# Designing a minibinder against a DUF721 domain-containing protein

The target is a DUF721 domain-containing protein from Acididesulfobacter.

Target sequence: MKTAYPKNLQENLSKNLPTNLKDILSDILKNKLKISDYDTLLLTTNWIDICGKDLGGKTKPKYIRGKTLTVFTDSPVLSFELNFLKDEFIQKINDYLTKLNENHREADNITDIKFKNVDY

Starting binder sequence: SKRKQLLVEVLAKIIPKLRELGDYKKKGQYYKVVKAGKEIVPLLEEMAKLDRGYARQLAGAVYEEMMEAALKAGDLALAEEQKRKKKEFFAKH

All structures and binding effects here are computed rather than measured, and they may be mistaken.

## 1. L11A

Q: What happens when L11A shortens a side chain in the binder's first helix?

A: Predicted binding is far weaker. Leu11 only grazes the target's Ile28, Leu33 and Leu41, yet with alanine the binder has no reliable placement. Leucine probably fills a hydrophobic space that a methyl group cannot. The starting design remains the parent, the best so far.

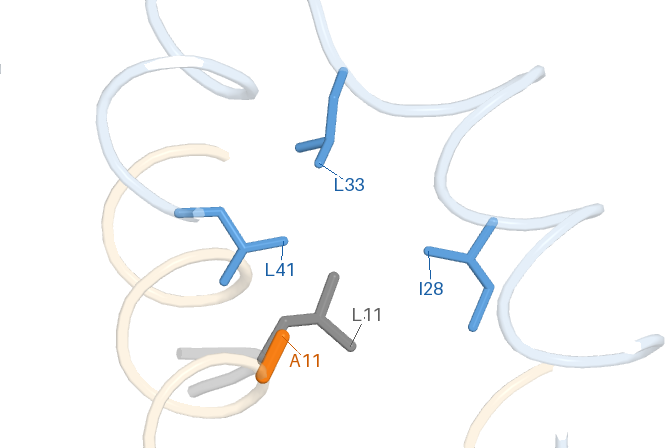
L11A beside target Ile28, Leu33 and Leu41, with the old side chain gray, the new one orange and target residues blue. The close-ups each come from a single predicted structure, whose polar contacts are dashed; the text counts only contacts that most of the models share.

## 2. K4Y, R19M, D23L, L58V

Q: How do K4Y, R19M, D23L and L58V fare together?

A: The variant ranks lower and is dropped. Tyr4 adds hydrogen bonds to the target's Asp37 and Lys34 backbone. However, Met19 gives up arginine's hydrogen bonds to target Asn12 and Leu13, Leu23 loses one to Asn16, and Val58 hardly reaches Ile24 and Ile28. No single mutation can be blamed.

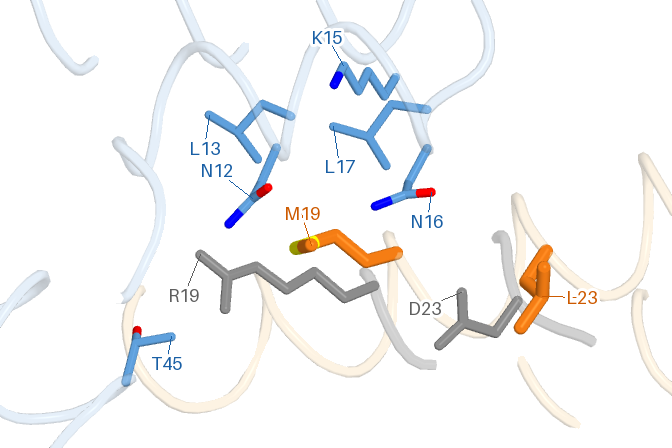
R19M and D23L near target Asn12, Leu13, Asn16 and Leu17.

## 3. K4M

Q: Does removing a charge with K4M matter?

A: The predicted effect is about neutral, so the parent stays. Met4 keeps lysine's contact with target Asp37 and adds Lys32, while binder Ile15 loses touch with target Leu13. The positive charge appears dispensable.

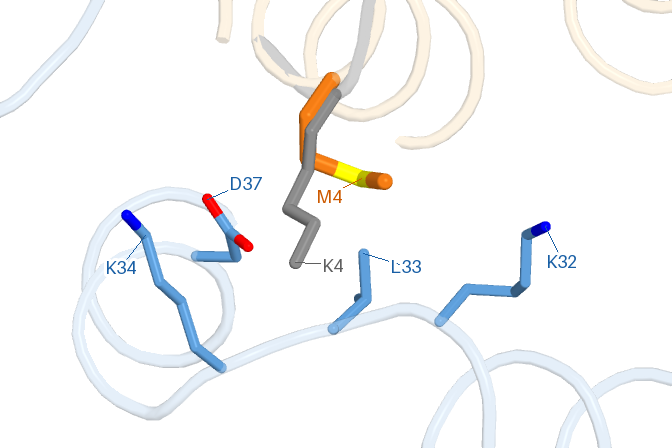
K4M with target Lys32, Leu33 and Asp37.

## 4. Q5I

Q: What about Q5I, one position along the helix?

A: Predicted binding is essentially unchanged, and the mutation is not kept. Glutamine and isoleucine both rest against the target's Tyr63, so a more hydrophobic side chain seems to add little here.

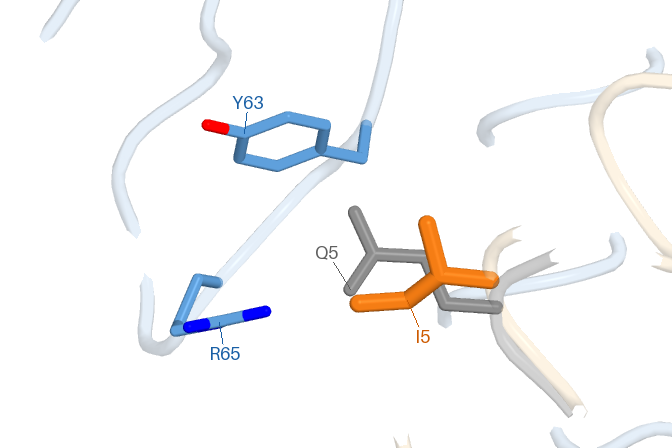
Q5I next to target Tyr63 and Arg65.

## 5. E9R, L18F, K25N, E65R

Q: Where does the combination of E9R, L18F, K25N and E65R rank?

A: It ranks below the parent, which stays. Phe18 adds target Leu17 to its contact with Leu21, Asn25 loses a faint contact with Pro18, and Arg65 still meets Pro18. Arg9 puts a positive charge near target Lys62, a possible cost that this variant cannot isolate.

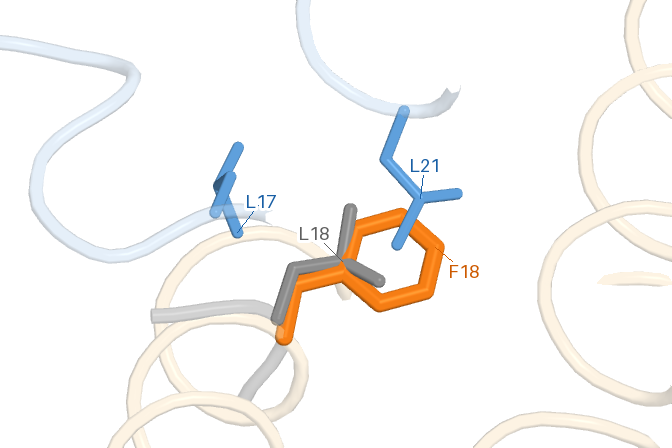
L18F alongside target Leu17 and Leu21.

## 6. K4M, L18I, F90H

Q: What follows when K4M is joined by L18I and F90H?

A: Predicted binding is stronger, and this variant becomes the parent. Where Leu18 met the target's Leu21, Ile18 also reaches Leu17 and Leu25. Met4 lies against target Lys32, Leu33 and Asp37, while position 90, in the fourth helix, makes no lasting contact before or after. Since K4M alone is neutral, the gain presumably needs at least one of the other mutations.

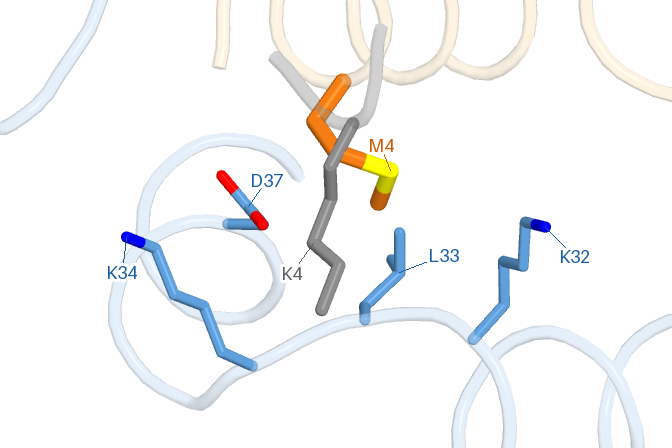
K4M near target Lys32, Leu33, Lys34 and Asp37.

## 7. M4I, L11E, A12L

Q: How does the first helix take M4I, L11E and A12L?

A: The predicted effect is strongly negative, and the parent stands. No dependable binding position emerges. Glu11 would bring a charge toward target Leu25, Ile28 and Leu41, and Leu12 might crowd Thr44, where alanine fits. Their effects cannot be separated from that of replacing Met4.

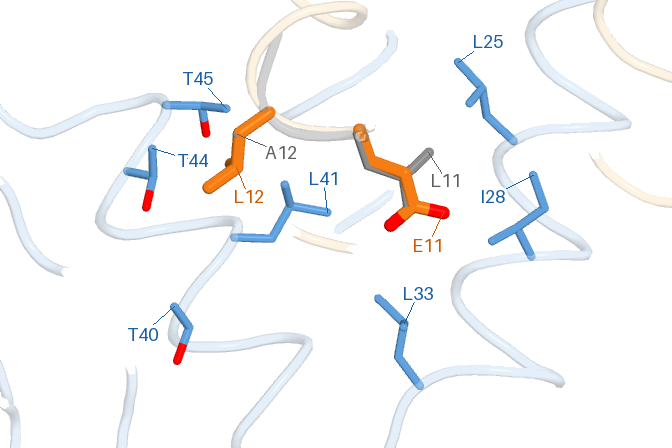
A12L and L11E laid onto the parent's pose, near target Ile28, Leu41 and Thr44.

## 8. R19D

Q: What does reversing a charge with R19D do?

A: The variant ranks higher and is carried forward. Arg19 hydrogen-bonds to the backbone of target Asn12 and Leu13 and leans on Leu13 and Leu17, whereas Asp19 merely brushes these residues. The contacts do not explain the gain, though arginine may be an awkward fit beside the leucines.

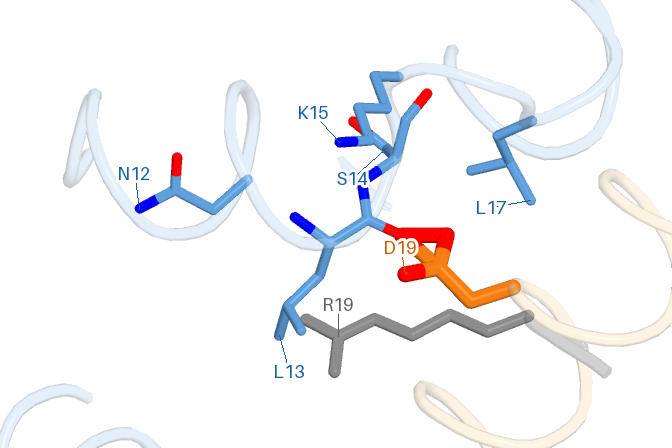
R19D with target Asn12, Leu13 and Leu17.

## 9. D19L

Q: And if D19L makes that same position hydrophobic?

A: Predicted binding is stronger again, giving a new parent. Leu19 replaces aspartate's glancing contacts by settling against target Pro6 and Leu17, and binder Pro16 and Lys25 now engage target Tyr5 and Pro18. A nonpolar side chain plausibly suits this patch better than either charge. Methionine here, in variant 2, came with too many other mutations to judge.

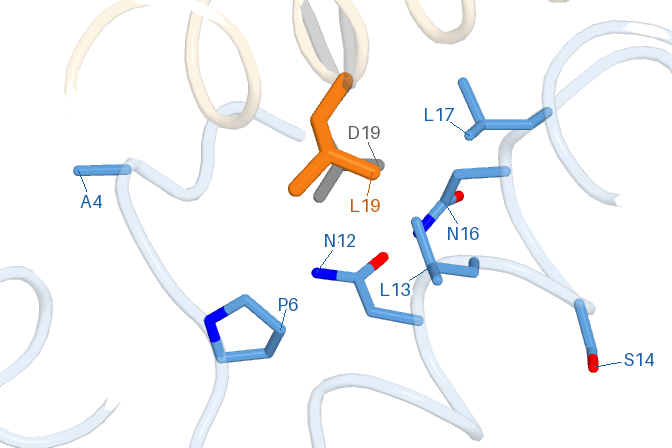
D19L among target Pro6, Asn12, Leu13 and Leu17.

## 10. K25A

Q: What comes of trimming a lysine with K25A?

A: The ranking hardly moves, and the parent is retained. Ala25 loses lysine's contact with target Pro18, which suggests that this contact contributes little.

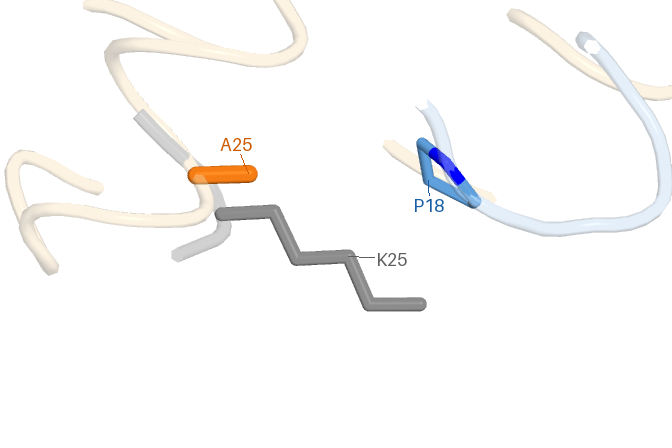
K25A opposite target Pro18.

## 11. L11I, Y54L, L58M

Q: Are L11I, Y54L and L58M, all to hydrophobic residues, tolerated?

A: Predicted binding is much weaker, so none is kept. Ile11 contacts target Leu41 instead of Leu33. In the third helix, Leu54 holds on to target Ile28 but loses tyrosine's hydrogen bond to Asp27 and its contact with Lys32, while Met58 lets go of Ile28. Shape seems to matter as well as hydrophobicity, though the blame cannot be divided.

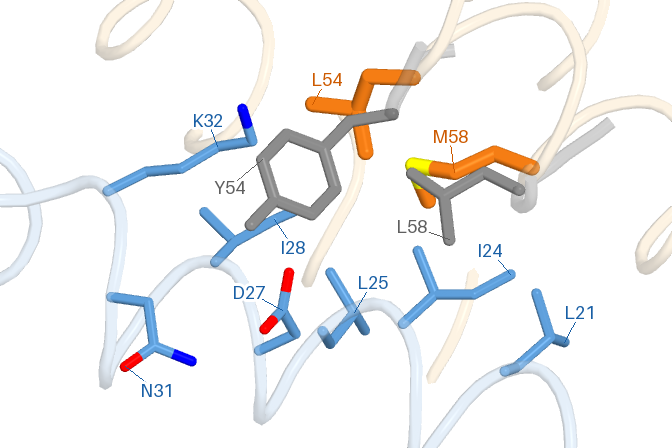
Y54L and L58M facing target Ile24, Leu25, Asp27, Ile28 and Lys32.

## 12. L11E

Q: What does L11E do on its own?

A: This variant ranks far lower and is set aside. The parent's Leu11 sits against target Leu33, but with glutamate no convincing complex is predicted. Burying a carboxylate among nonpolar side chains is probably too costly, and this mutation could by itself account for variant 7.

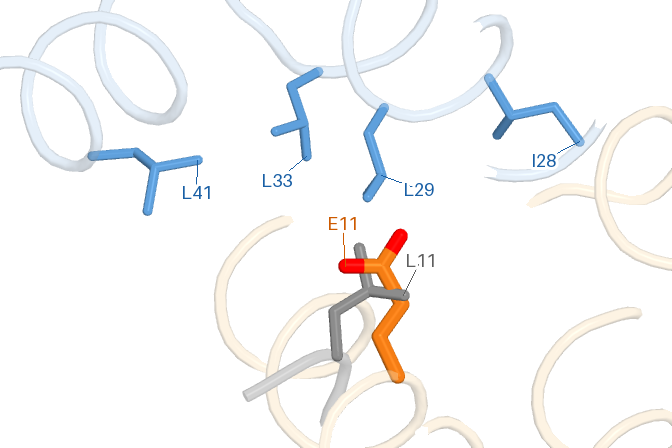
L11E near target Ile28, Leu29, Leu33 and Leu41.

## 13. Q5D, I18A, Y24F, E65Q

Q: What is the joint effect of Q5D, I18A, Y24F and E65Q?

A: The predicted effect is positive, and this variant takes over as parent. Asp5 keeps its contact with target Tyr63 and forms a salt bridge with Arg65, despite lying near the like-charged Asp37. Gln65 stays beside target Pro18 and adds a hydrogen bond to Asn20. Ala18 gives up most of isoleucine's packing, and position 24 has no persistent target contact either way. The new polar interactions may outweigh the lost packing, but none is tested alone.

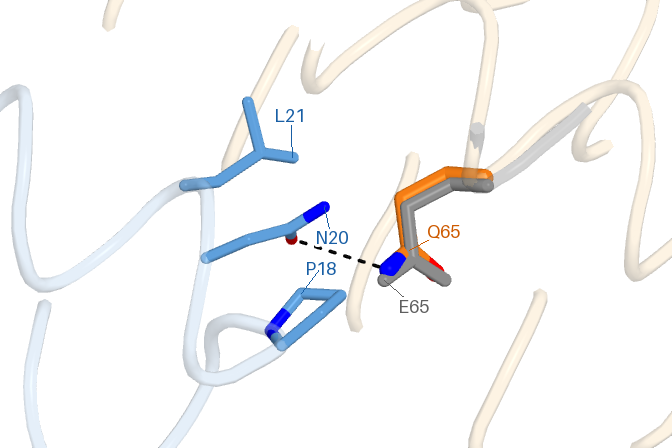
E65Q beside target Pro18, Asn20 and Leu21.

## 14. A12N

Q: How does the binder respond to the larger, polar side chain of A12N?

A: It ranks far below the parent, which is kept. Ala12 simply rests on target Thr44, while Asn12 hydrogen-bonds to it and also reaches Leu41. More contact is not necessarily better: the likely reading is that this spot suits a small residue, which also fits the result with leucine in variant 7.

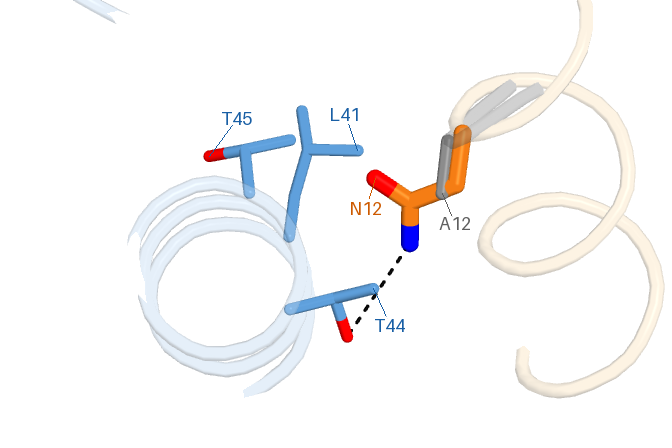
A12N against target Leu41, Thr44 and Thr45.

## 15. L11W, A18V, Q65M

Q: What do L11W, A18V and Q65M bring?

A: They bring much weaker predicted binding and are discarded. Trp11 keeps target Ile28 but trades Leu33 for Leu25, and binder Met4 and Leu7 lose target Lys32. Val18 gains packing with target Leu17 and Leu21, while Met65 forfeits the hydrogen bond to Asn20. The bulky ring may push the first helix away, though it is not the only suspect.

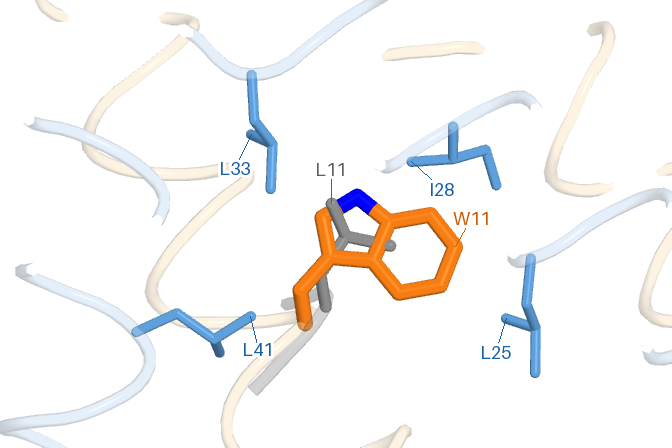
L11W amid target Leu25, Ile28, Leu33 and Leu41.

## 16. L11S

Q: How does a small polar residue do, with L11S?

A: The predicted effect is heavily negative, leaving the parent in place. Ser11 touches target Leu29 instead of Ile28 and Leu33, the binder shifts, and its Met4 and Leu7 come away from target Lys32. Taken with the other substitutions here, this suggests that leucine's size and nonpolar character help seat the helix.

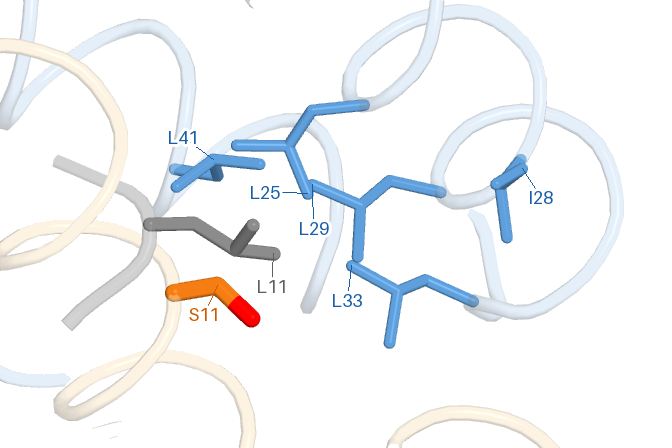
L11S with target Ile28, Leu29 and Leu33.

## 17. K2F, Y54F, Q65D

Q: Where do K2F, Y54F and Q65D leave the design?

A: It ranks much lower, and the parent holds. Phe2, like lysine, only skims target Arg65. Phe54 keeps target Ile28 and Lys32 but lacks the hydroxyl that bonds to Asp27, and Asp65 loses both Pro18 and the bond to Asn20. Binder Met4 and Leu7 again lose target Lys32. The missing hydrogen bonds are plausible causes, but neither is isolated.

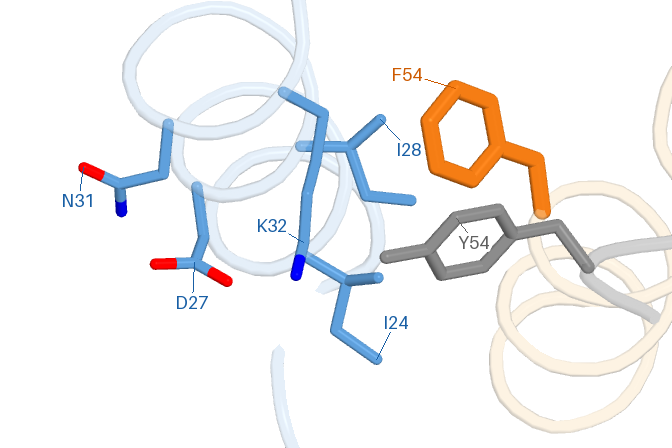
Y54F near target Asp27, Ile28 and Lys32.

## The best design and what the target wants

Variant 13 is the overall best and ranks far higher than the start, with a confidently predicted interface. It carries K4M, Q5D, L18A, R19L, Y24F, E65Q and F90H.

Final binder sequence: SKRMDLLVEVLAKIIPKALELGDFKKKGQYYKVVKAGKEIVPLLEEMAKLDRGYARQLAGAVYEQMMEAALKAGDLALAEEQKRKKKEFHAKH

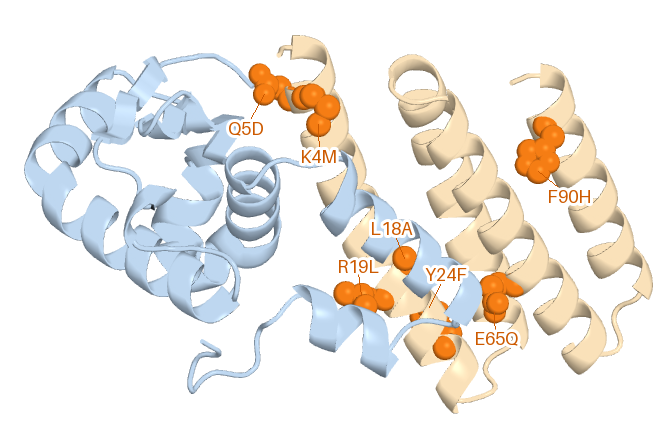
The final complex, with the target pale blue, the binder pale orange and side chains that differ from the start as orange spheres.

The predictions favor a closely fitted hydrophobic face on the binder's first helix. The clearest preferences are for Leu11 against target Ile28 and Leu33, a small Ala12 against Thr44, and a nonpolar Leu19 by Leu13 and Leu17. Binder Val8 and Ile15, never varied, complete this face around target Leu41.

On the third helix, the predictions lean toward Tyr54 bonding to target Asp27, Leu58 covering Ile24 and Leu25, and Gln65 bonding to Asn20. Acidic binder residues at 5, 9 and 51 pair with target Arg65, Lys62 and Lys32. These preferences are less certain, resting on combined mutations or modelled contacts alone.

Binder positions 4, 5 and 25 tolerate some change. The predictions argue against shrinking, charging or probably enlarging Leu11, against extra bulk at position 12, and against choosing a side chain merely because it adds a hydrogen bond.